Researcher: The target is a response regulatory domain-containing protein from Rhodobacterales: MNVLIVESQDHLGALWQRHLERQGAIVSRATSQEDAIASLYSRDFDVIVLDLVLEQGSALAVSDFASYRRPKARVIFVTNTSFFSDGSIFAHSPNACAFVQSSTPPEDLAAMIEHYAAAR

The starting minibinder is: HKVTIPDPYGNLLAVSRGDLRRFLRQIRAVVNPRDRRHVEEILRGLEAARTPRELAEVAEVTLFFADPVARINPRVARLLDDFKRETRVPQ

Here is the predicted structure of the unmutated complex.
């Protein structure tokens, strides 16, 4: 299972990476749009964990590039809110599949990521 | 107050709650019933947002919804262009 984590907050990205690697995932991290696009150019991913708000760049730009360059990769958006119940609002965005709160316990997030990676 | 978000093309948009509400209401009037339900969900999230980060998230969701719809709906495309022109921060 290959996972790209796009998260500006290094401590969150590192936390998620540790839990995913314990489950046998191969994890890459990016903290910006530029870094994320570079990773997507160079490798395939099963799941992209994408923070909805980045410190540098646009999450939408990363998602659009992923749909073009890596159309089989599933995108899980990370949010600080509970306003949106699932990915159905993004019916026009073929890779988007779920929203996850950043407060979700790392073990639960890792299990969700594994689920979407298997469901491909 | 306003939050600043980038669009996918590198423009910075400075948007207020009022800007988003007006834009979402304009889109709601011209989309099909299924997309209208999604716009109404975003509007509810807008009214629930309390912090600048939450407002930025609603703004990002608004662009994420509107950009693909604009590709197939010329009325939404015009509204999106107007919204971006009105909110764009010079760089």
């Amino acid at each position: 299972m290959n996972v790209l984590i796009v998260e500006s907050q290094d401590h969150l990205g590192a936390l998620w990476q540790r839990h995913l690697e314990r489950q046998g995932a191969i994890v890459s991290r990016a903290t910006s749009q530029e870094d994320a696009i570079a990773s997507l150019y160079s490798r395939d991913f099963d799941v992209i964990v994408l923070d909805l708000v980045l410190e540098q760049g646009s999450a939408l730009a990363v998602s659009d590039f992923a749909s073009y360059r890596r159309p089989k990769a599933r995108v899980i958006f990370v949010t600080n809110t509970s306003f949106f119940s699932d990915g159905s609002i993004f019916a026009h965005s073929p890779n988007a599949c779920a929203f996850v709160q950043s407060s979700t316990p790392p073990e639960d997030l890792a299990a969700m990521i594994e689920h979407y990676a298997a469901a491909r | 107050h306003k939050v600043t978000i980038p669009d996918p093309y590198g423009n910075l948009l400075a948007v207020s709650r009022g800007d988003l509400r007006r834009f979402l209401r304009q889109i709601r009037a011209v989309v099909n019933p299924r997309d209208r339900r999604h716009v109404e969900e975003i509007l509810r999230g807008l009214e629930a947002a309390r912090t600048p980060r939450e407002l930025a998230e609603v703004a990002e969701v608004t662009l994420f919804f509107a950009d693909p719809v604009a590709r197939i709906n010329p009325r939404v495309a015009r509204l999106l262009d107007d919204f971006k022109r009105e909110t764009r921060v010079p760089q």

Modeller: All structures and binding outcomes here are predictions, with no experimental measurements behind them.

Researcher: In the first trial, binder E60 rests against target L52. If I change E to D at position 60, does binding go down?

Modeller: Yes, predicted binding drops, so E60 stays. D60 only grazes target L52 and V53, and binder E57 loses its hydrogen bond to target T81. Aspartate probably keeps the cost of a charge beside hydrophobic residues while offering less carbon to cover them.

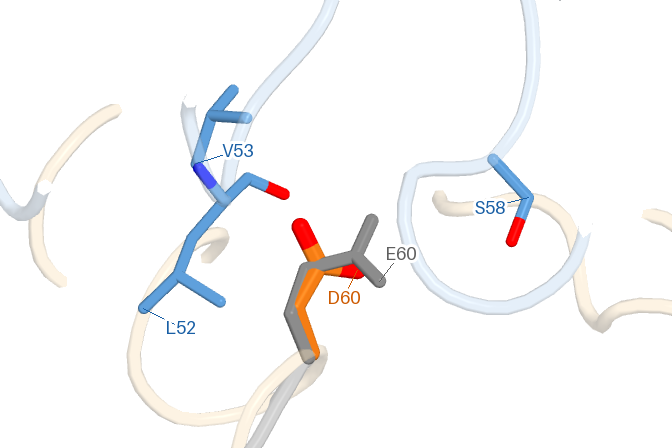
E to D at binder position 60, with the old side chain gray, the new one orange, and target L52, V53 and S58 blue. The close-ups each come from a single predicted structure, whose polar contacts are dashed; the text goes by what most predictions agree on, which may be fewer bonds.

Researcher: Binder I42, in the second helix, touches target I89. Is I to E at position 42 likely to hurt the interaction?

Modeller: Yes, it is predicted to hurt badly, and I42 stays. The variant cannot be placed reliably on the target, so its contacts are unknown. A plausible cause is the cost of stripping water from a carboxylate to set it against isoleucine.

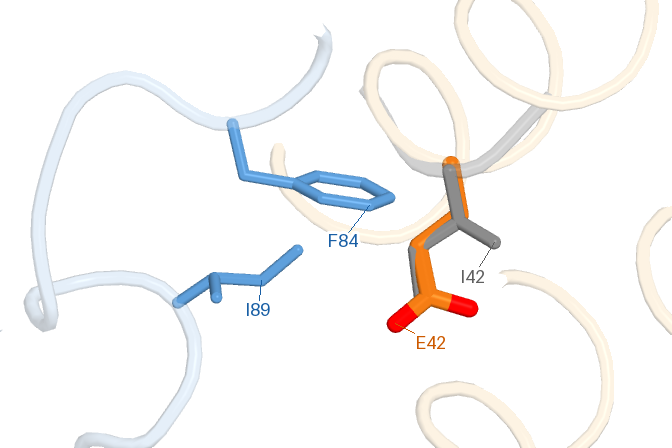
I to E at binder position 42, overlaid on the earlier design's placement, with target F84 and I89.

Researcher: Binder F64, in the third helix, contacts target L60, S63, F77 and F90. Does F to L at position 64 make the binder stick better?

Modeller: Yes, predicted binding improves greatly, making this the best design so far. L64 keeps target L60 and F77. Binder H38 gains a hydrogen bond to the target's S88 backbone and binder V61 reaches target L52, while binder E41 leaves target F84 and binder E57 loses its bond to target T81. The smaller leucine may let the helices settle more comfortably on this hydrophobic surface.

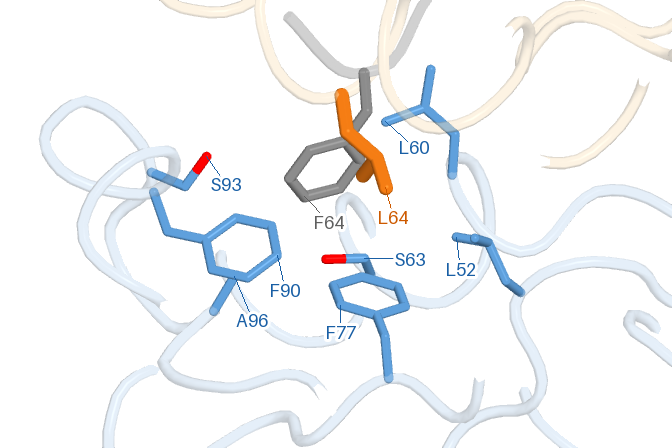
F to L at binder position 64, with target residues including L60, S63, F77 and F90.

Researcher: Besides that backbone bond, binder H38 lies against target S88 and I89. If I introduce H to L at position 38, does binding fall?

Modeller: No, it holds steady in the prediction, and H38 stays. Leucine touches the same residues without the hydrogen bond. Binder E57 regains its bond to target T81 and binder L64 meets target F90, while binder V61 loses target L52. The bond to target S88 seems dispensable, or these shifts offset its loss.

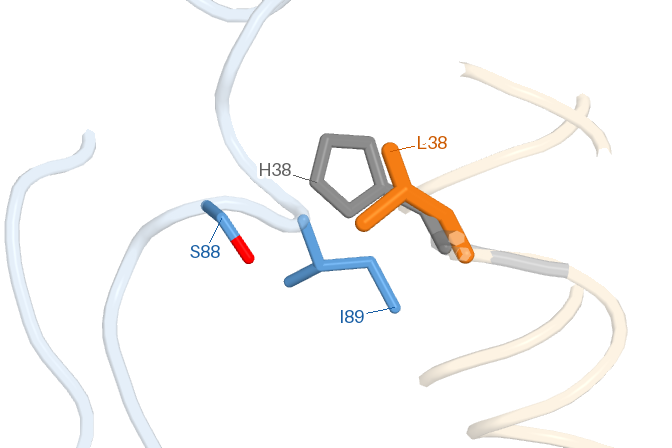
H to L at binder position 38, with target S88 and I89.

Researcher: Binder F65, in the third helix, also touches target I89. Would F to W at position 65 harm the interaction?

Modeller: No, it is expected to stay about the same, so F65 remains. Tryptophan still meets target I89, and its larger ring apparently finds nothing more to cover. Binder E57 trades a hydrogen bond to target T79 for one to T81, binder L64 gains target F90, and binder V61 loses target L52.

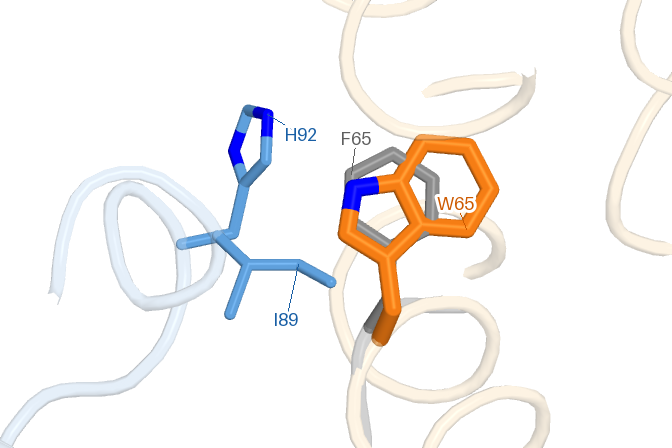
F to W at binder position 65, with target I89 and H92.

Researcher: Binder P8 sits in a loop against target L60 and A61. Does P to K at position 8 strengthen binding?

Modeller: Yes, modelled binding improves, and K8 joins L64 in the best design so far. Lysine keeps those contacts and forms a salt bridge with target D64. Binder R71 also pairs with that aspartate, and binder D67 meets target L60. A longer side chain or a freer loop could explain the gain, so the charge need not be responsible.

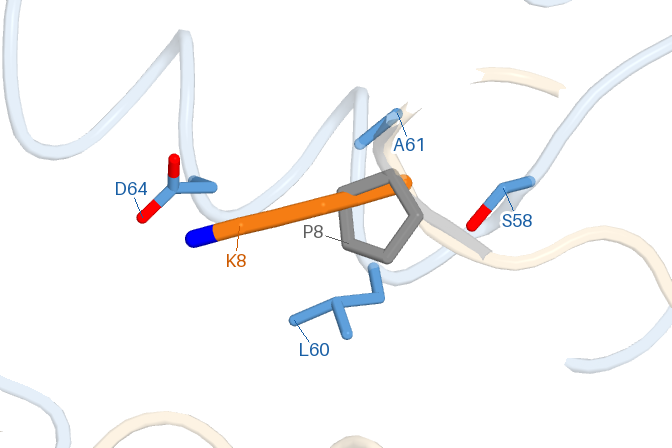
P to K at binder position 8, with target S58, L60, A61 and D64.

Researcher: Binder L64 contacts target L60 and F77. With K8 in place, does binding go down if I change L to F at position 64?

Modeller: Yes, it drops in the prediction, so L64 stays. Phenylalanine touches target F90, S93 and A96 as well as L60 and F77, yet leucine is favored in both backgrounds. The ring may be too bulky for a relaxed fit despite its wider reach.

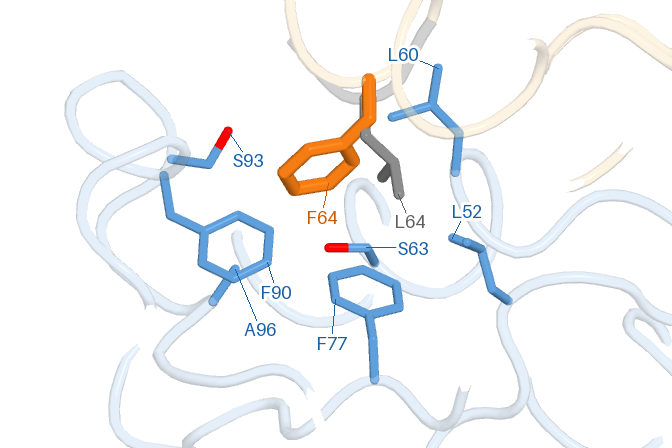
L to F at binder position 64, with target residues including L60, F77, F90, S93 and A96.

Researcher: Binder D67, in the third helix, touches target L60 and sits near the like charge of target D64. Is D to F at position 67 likely to hurt?

Modeller: Yes, it is predicted to weaken binding, and D67 stays. Phenylalanine keeps target L60 and removes the charge repulsion, while binder P6 loses target G57. The contacts do not clearly explain the decline.

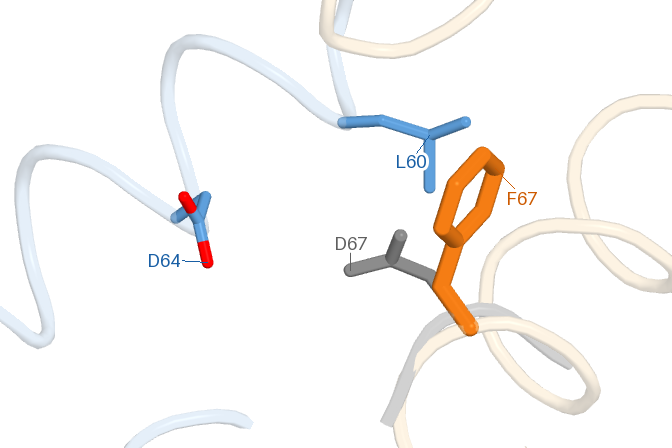
D to F at binder position 67, with target L60 and D64.

Researcher: Next door, binder P68 leans on target H92. Does P to Y at position 68 give a tighter hold?

Modeller: No, predicted binding becomes far worse, so P68 remains. Tyrosine meets target F90 and S93 instead. Binder V69 also loses target H92, binder V61 loses target L52, and binder E57 shifts hydrogen bonding from target T79 to T81. The large ring may displace the helix, or proline may be needed for its local shape.

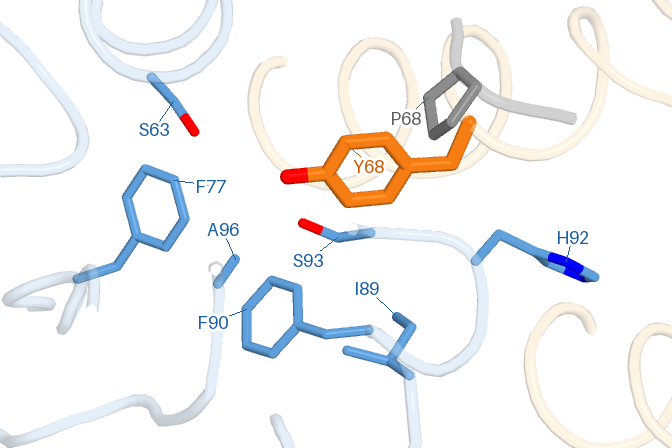
P to Y at binder position 68, with target residues including F90, H92 and S93.

Researcher: Binder H38 touches target S88 and I89 and bonds to the S88 backbone. If I change H to N at position 38, does binding decrease?

Modeller: No, computed binding holds steady, and H38 stays. Asparagine keeps the backbone bond and the I89 contact and adds a hydrogen bond to the target's S88 side chain, while binder V61 reaches target I89. The added bond may merely replace one with water.

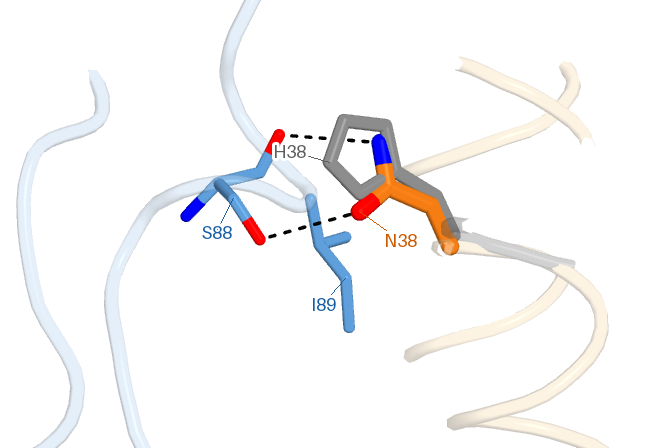
H to N at binder position 38, with target S88 and I89.

Researcher: Binder A48 ends the second helix against target F83. Would A to L at position 48 damage the interaction?

Modeller: No, the prediction is about the same, so A48 stays. Leucine touches the same ring and gains no other partner, suggesting that alanine already supplies the useful contact.

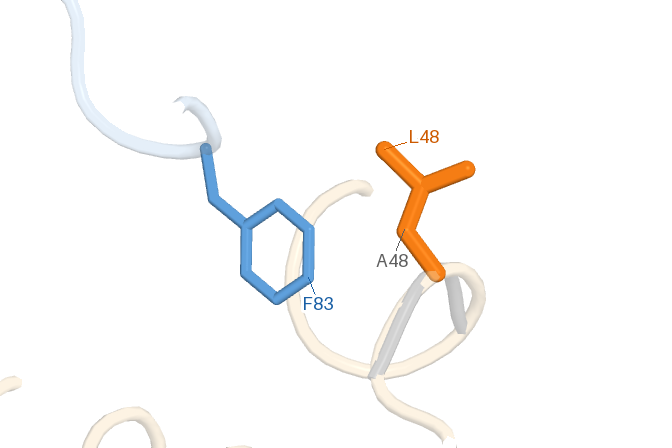
A to L at binder position 48, with target F83.

Researcher: Binder E60, in the third helix, still rests on target L52. Does E to V at position 60 make the binder stick better?

Modeller: Yes, predicted binding improves, and V60 joins K8 and L64 in the best design so far. Valine contacts target L60 instead. The backbones of binder P6 and D7 gain hydrogen bonds to target S58, and binder K8 lies against target D64. Binder P6, K8 and D67 lose their contacts with target G57, A61 and L60, respectively. Since aspartate fares worse than glutamate and valine better, this leucine-lined patch probably prefers an uncharged, hydrophobic partner.

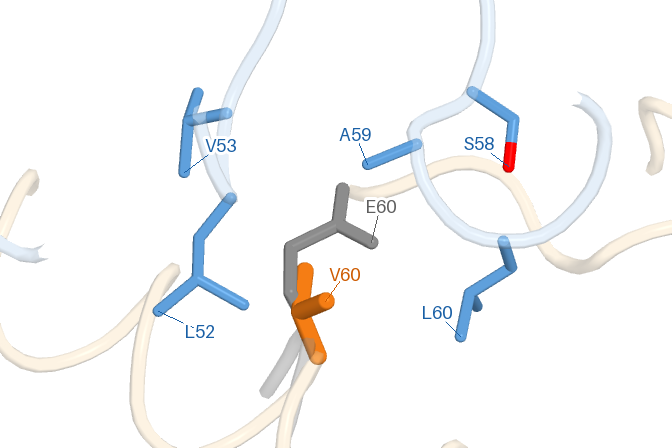
E to V at binder position 60, with target L52, V53, S58, A59 and L60.

Researcher: Binder E41, in the second helix, now hydrogen bonds to the side chain and backbone of target S85. Is E to N at position 41 likely to hurt?

Modeller: No, the interaction is expected to stay much the same, and E41 is kept. Asparagine has no lasting contact with the target, so those bonds probably offer little advantage over bonds to water.

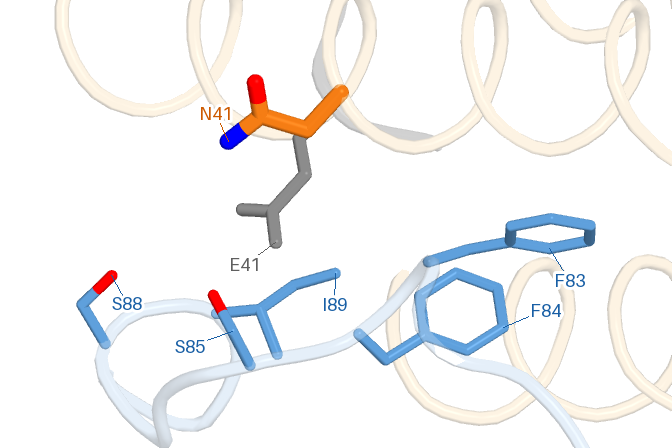
E to N at binder position 41, with target F83, F84, S85, S88 and I89.

Researcher: Binder D82, in the fourth helix, makes no consistent contact with the target. If I introduce D to E at position 82, does binding fall?

Modeller: No, modelled binding holds level, and D82 stays. Glutamate finds no regular partner either, as seems reasonable for a conservative change away from the interface.

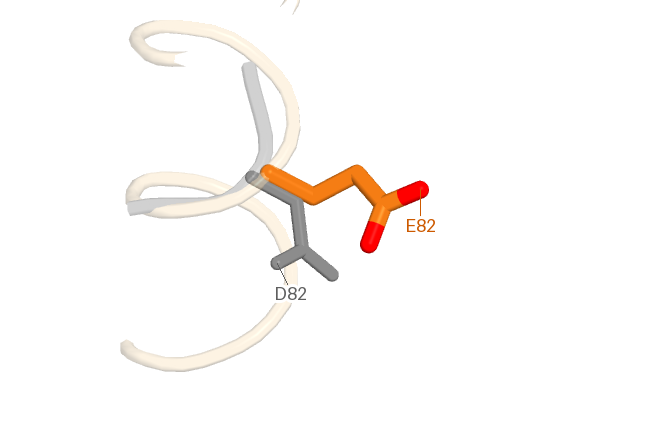
D to E at binder position 82, with no target residue near enough to be drawn.

Researcher: Binder K8 touches target L60 and D64, forming a salt bridge with the latter. Does K to Q at position 8 improve binding?

Modeller: No, predicted binding stays roughly where it is, and K8 remains. Glutamine touches the same residues without the salt bridge. This suggests that lysine's advantage over proline comes from reach or backbone freedom more than charge.

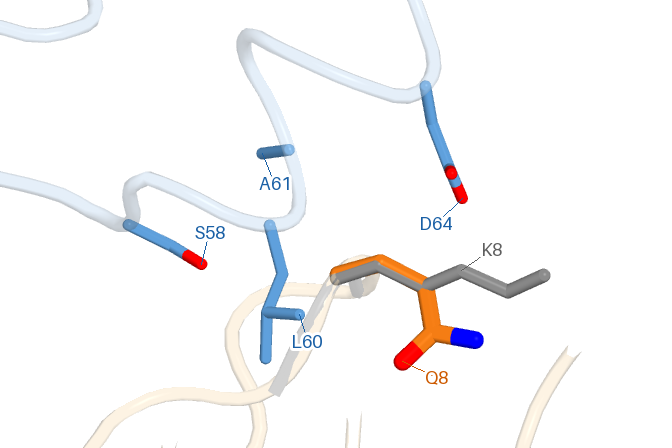
K to Q at binder position 8, with target S58, L60, A61 and D64.

Researcher: Binder A48 still meets target F83. Does binding go down with A to I at position 48?

Modeller: No, it is predicted to hold steady, so A48 stays. Like leucine, isoleucine touches only target F83. There appears to be room for bulk here, but no reward for it.

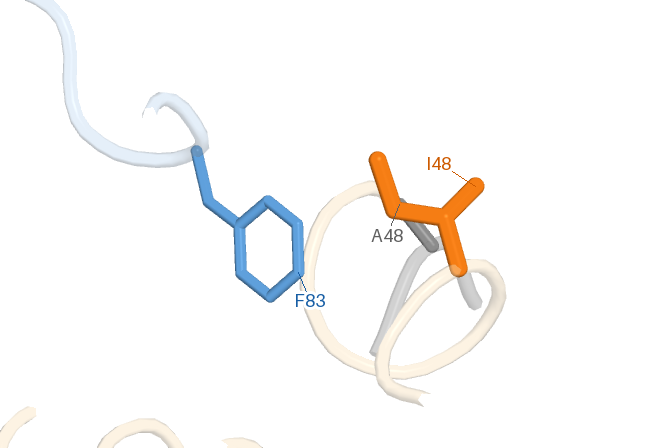
A to I at binder position 48, with target F83.

Researcher: Binder E54, early in the third helix, lies against target T81 and F83. Would E to P at position 54 hurt the interaction?

Modeller: No, the computed interaction is about the same, and E54 stays. Proline keeps those contacts, so the charge seems unnecessary. Helices often tolerate proline in their first turn, which may apply here.

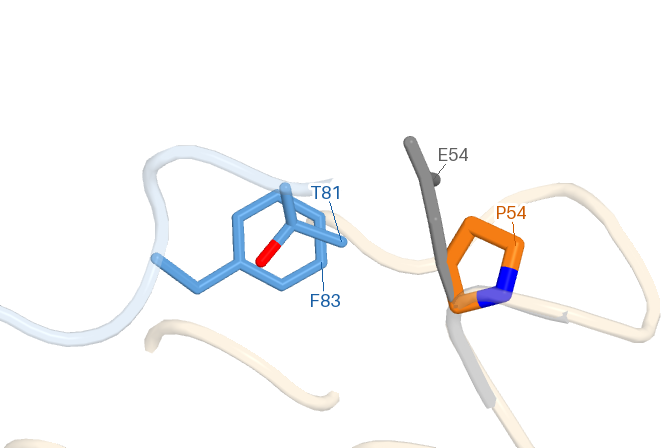
E to P at binder position 54, with target T81 and F83.

Researcher: Which design is best overall?

Modeller: The one with P to K at position 8, E to V at position 60 and F to L at position 64. It is predicted to bind far better than the start, with a confidently modelled interface. Its sequence is: HKVTIPDKYGNLLAVSRGDLRRFLRQIRAVVNPRDRRHVEEILRGLEAARTPRELAEVAVVTLLFADPVARINPRVARLLDDFKRETRVPQ

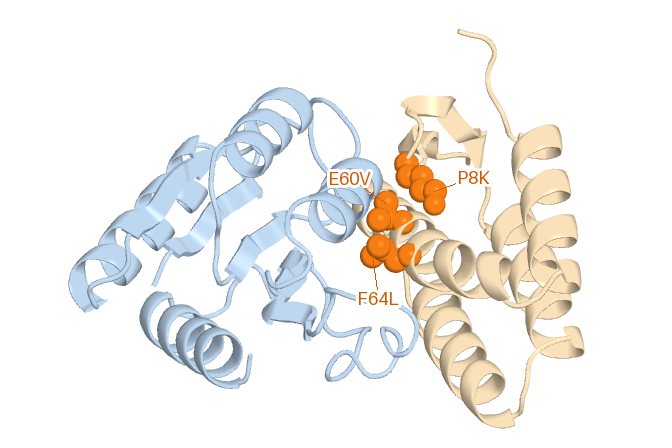
The whole final complex, with the target pale blue, the binder pale orange, and side chains that differ from the start as orange spheres.

Researcher: What does this target want from a binder?

Modeller: The predictions favor moderately sized hydrophobic side chains along the binder's third helix, where V60, V61, L63 and L64 together cover target L52, L60, F77, F84 and F99. The evidence is clearest for valine at 60 and leucine at 64. Compact binder P68 and V69 meet target H92, and at binder position 8 lysine or glutamine serves beside target L60 and D64.

Polar contacts surround this core. Binder R53 pairs with target D51, binder E57 bonds to target T79 and the N80 backbone, binder D35 bonds to target H92, and the binder backbone at 6 and 7 bonds to target S58. No trial isolates their worth. Binder positions 38, 41, 48, 54, 65 and 82 tolerate the changes tried without benefiting.

The predictions argue against acidic residues at binder positions 42 and 60, and against the aromatic rings tried at 64, 67 and 68. They favor keeping isoleucine at 42, although it is not a steady contact in the final complex, and they reward a comfortable hydrophobic fit over added bulk.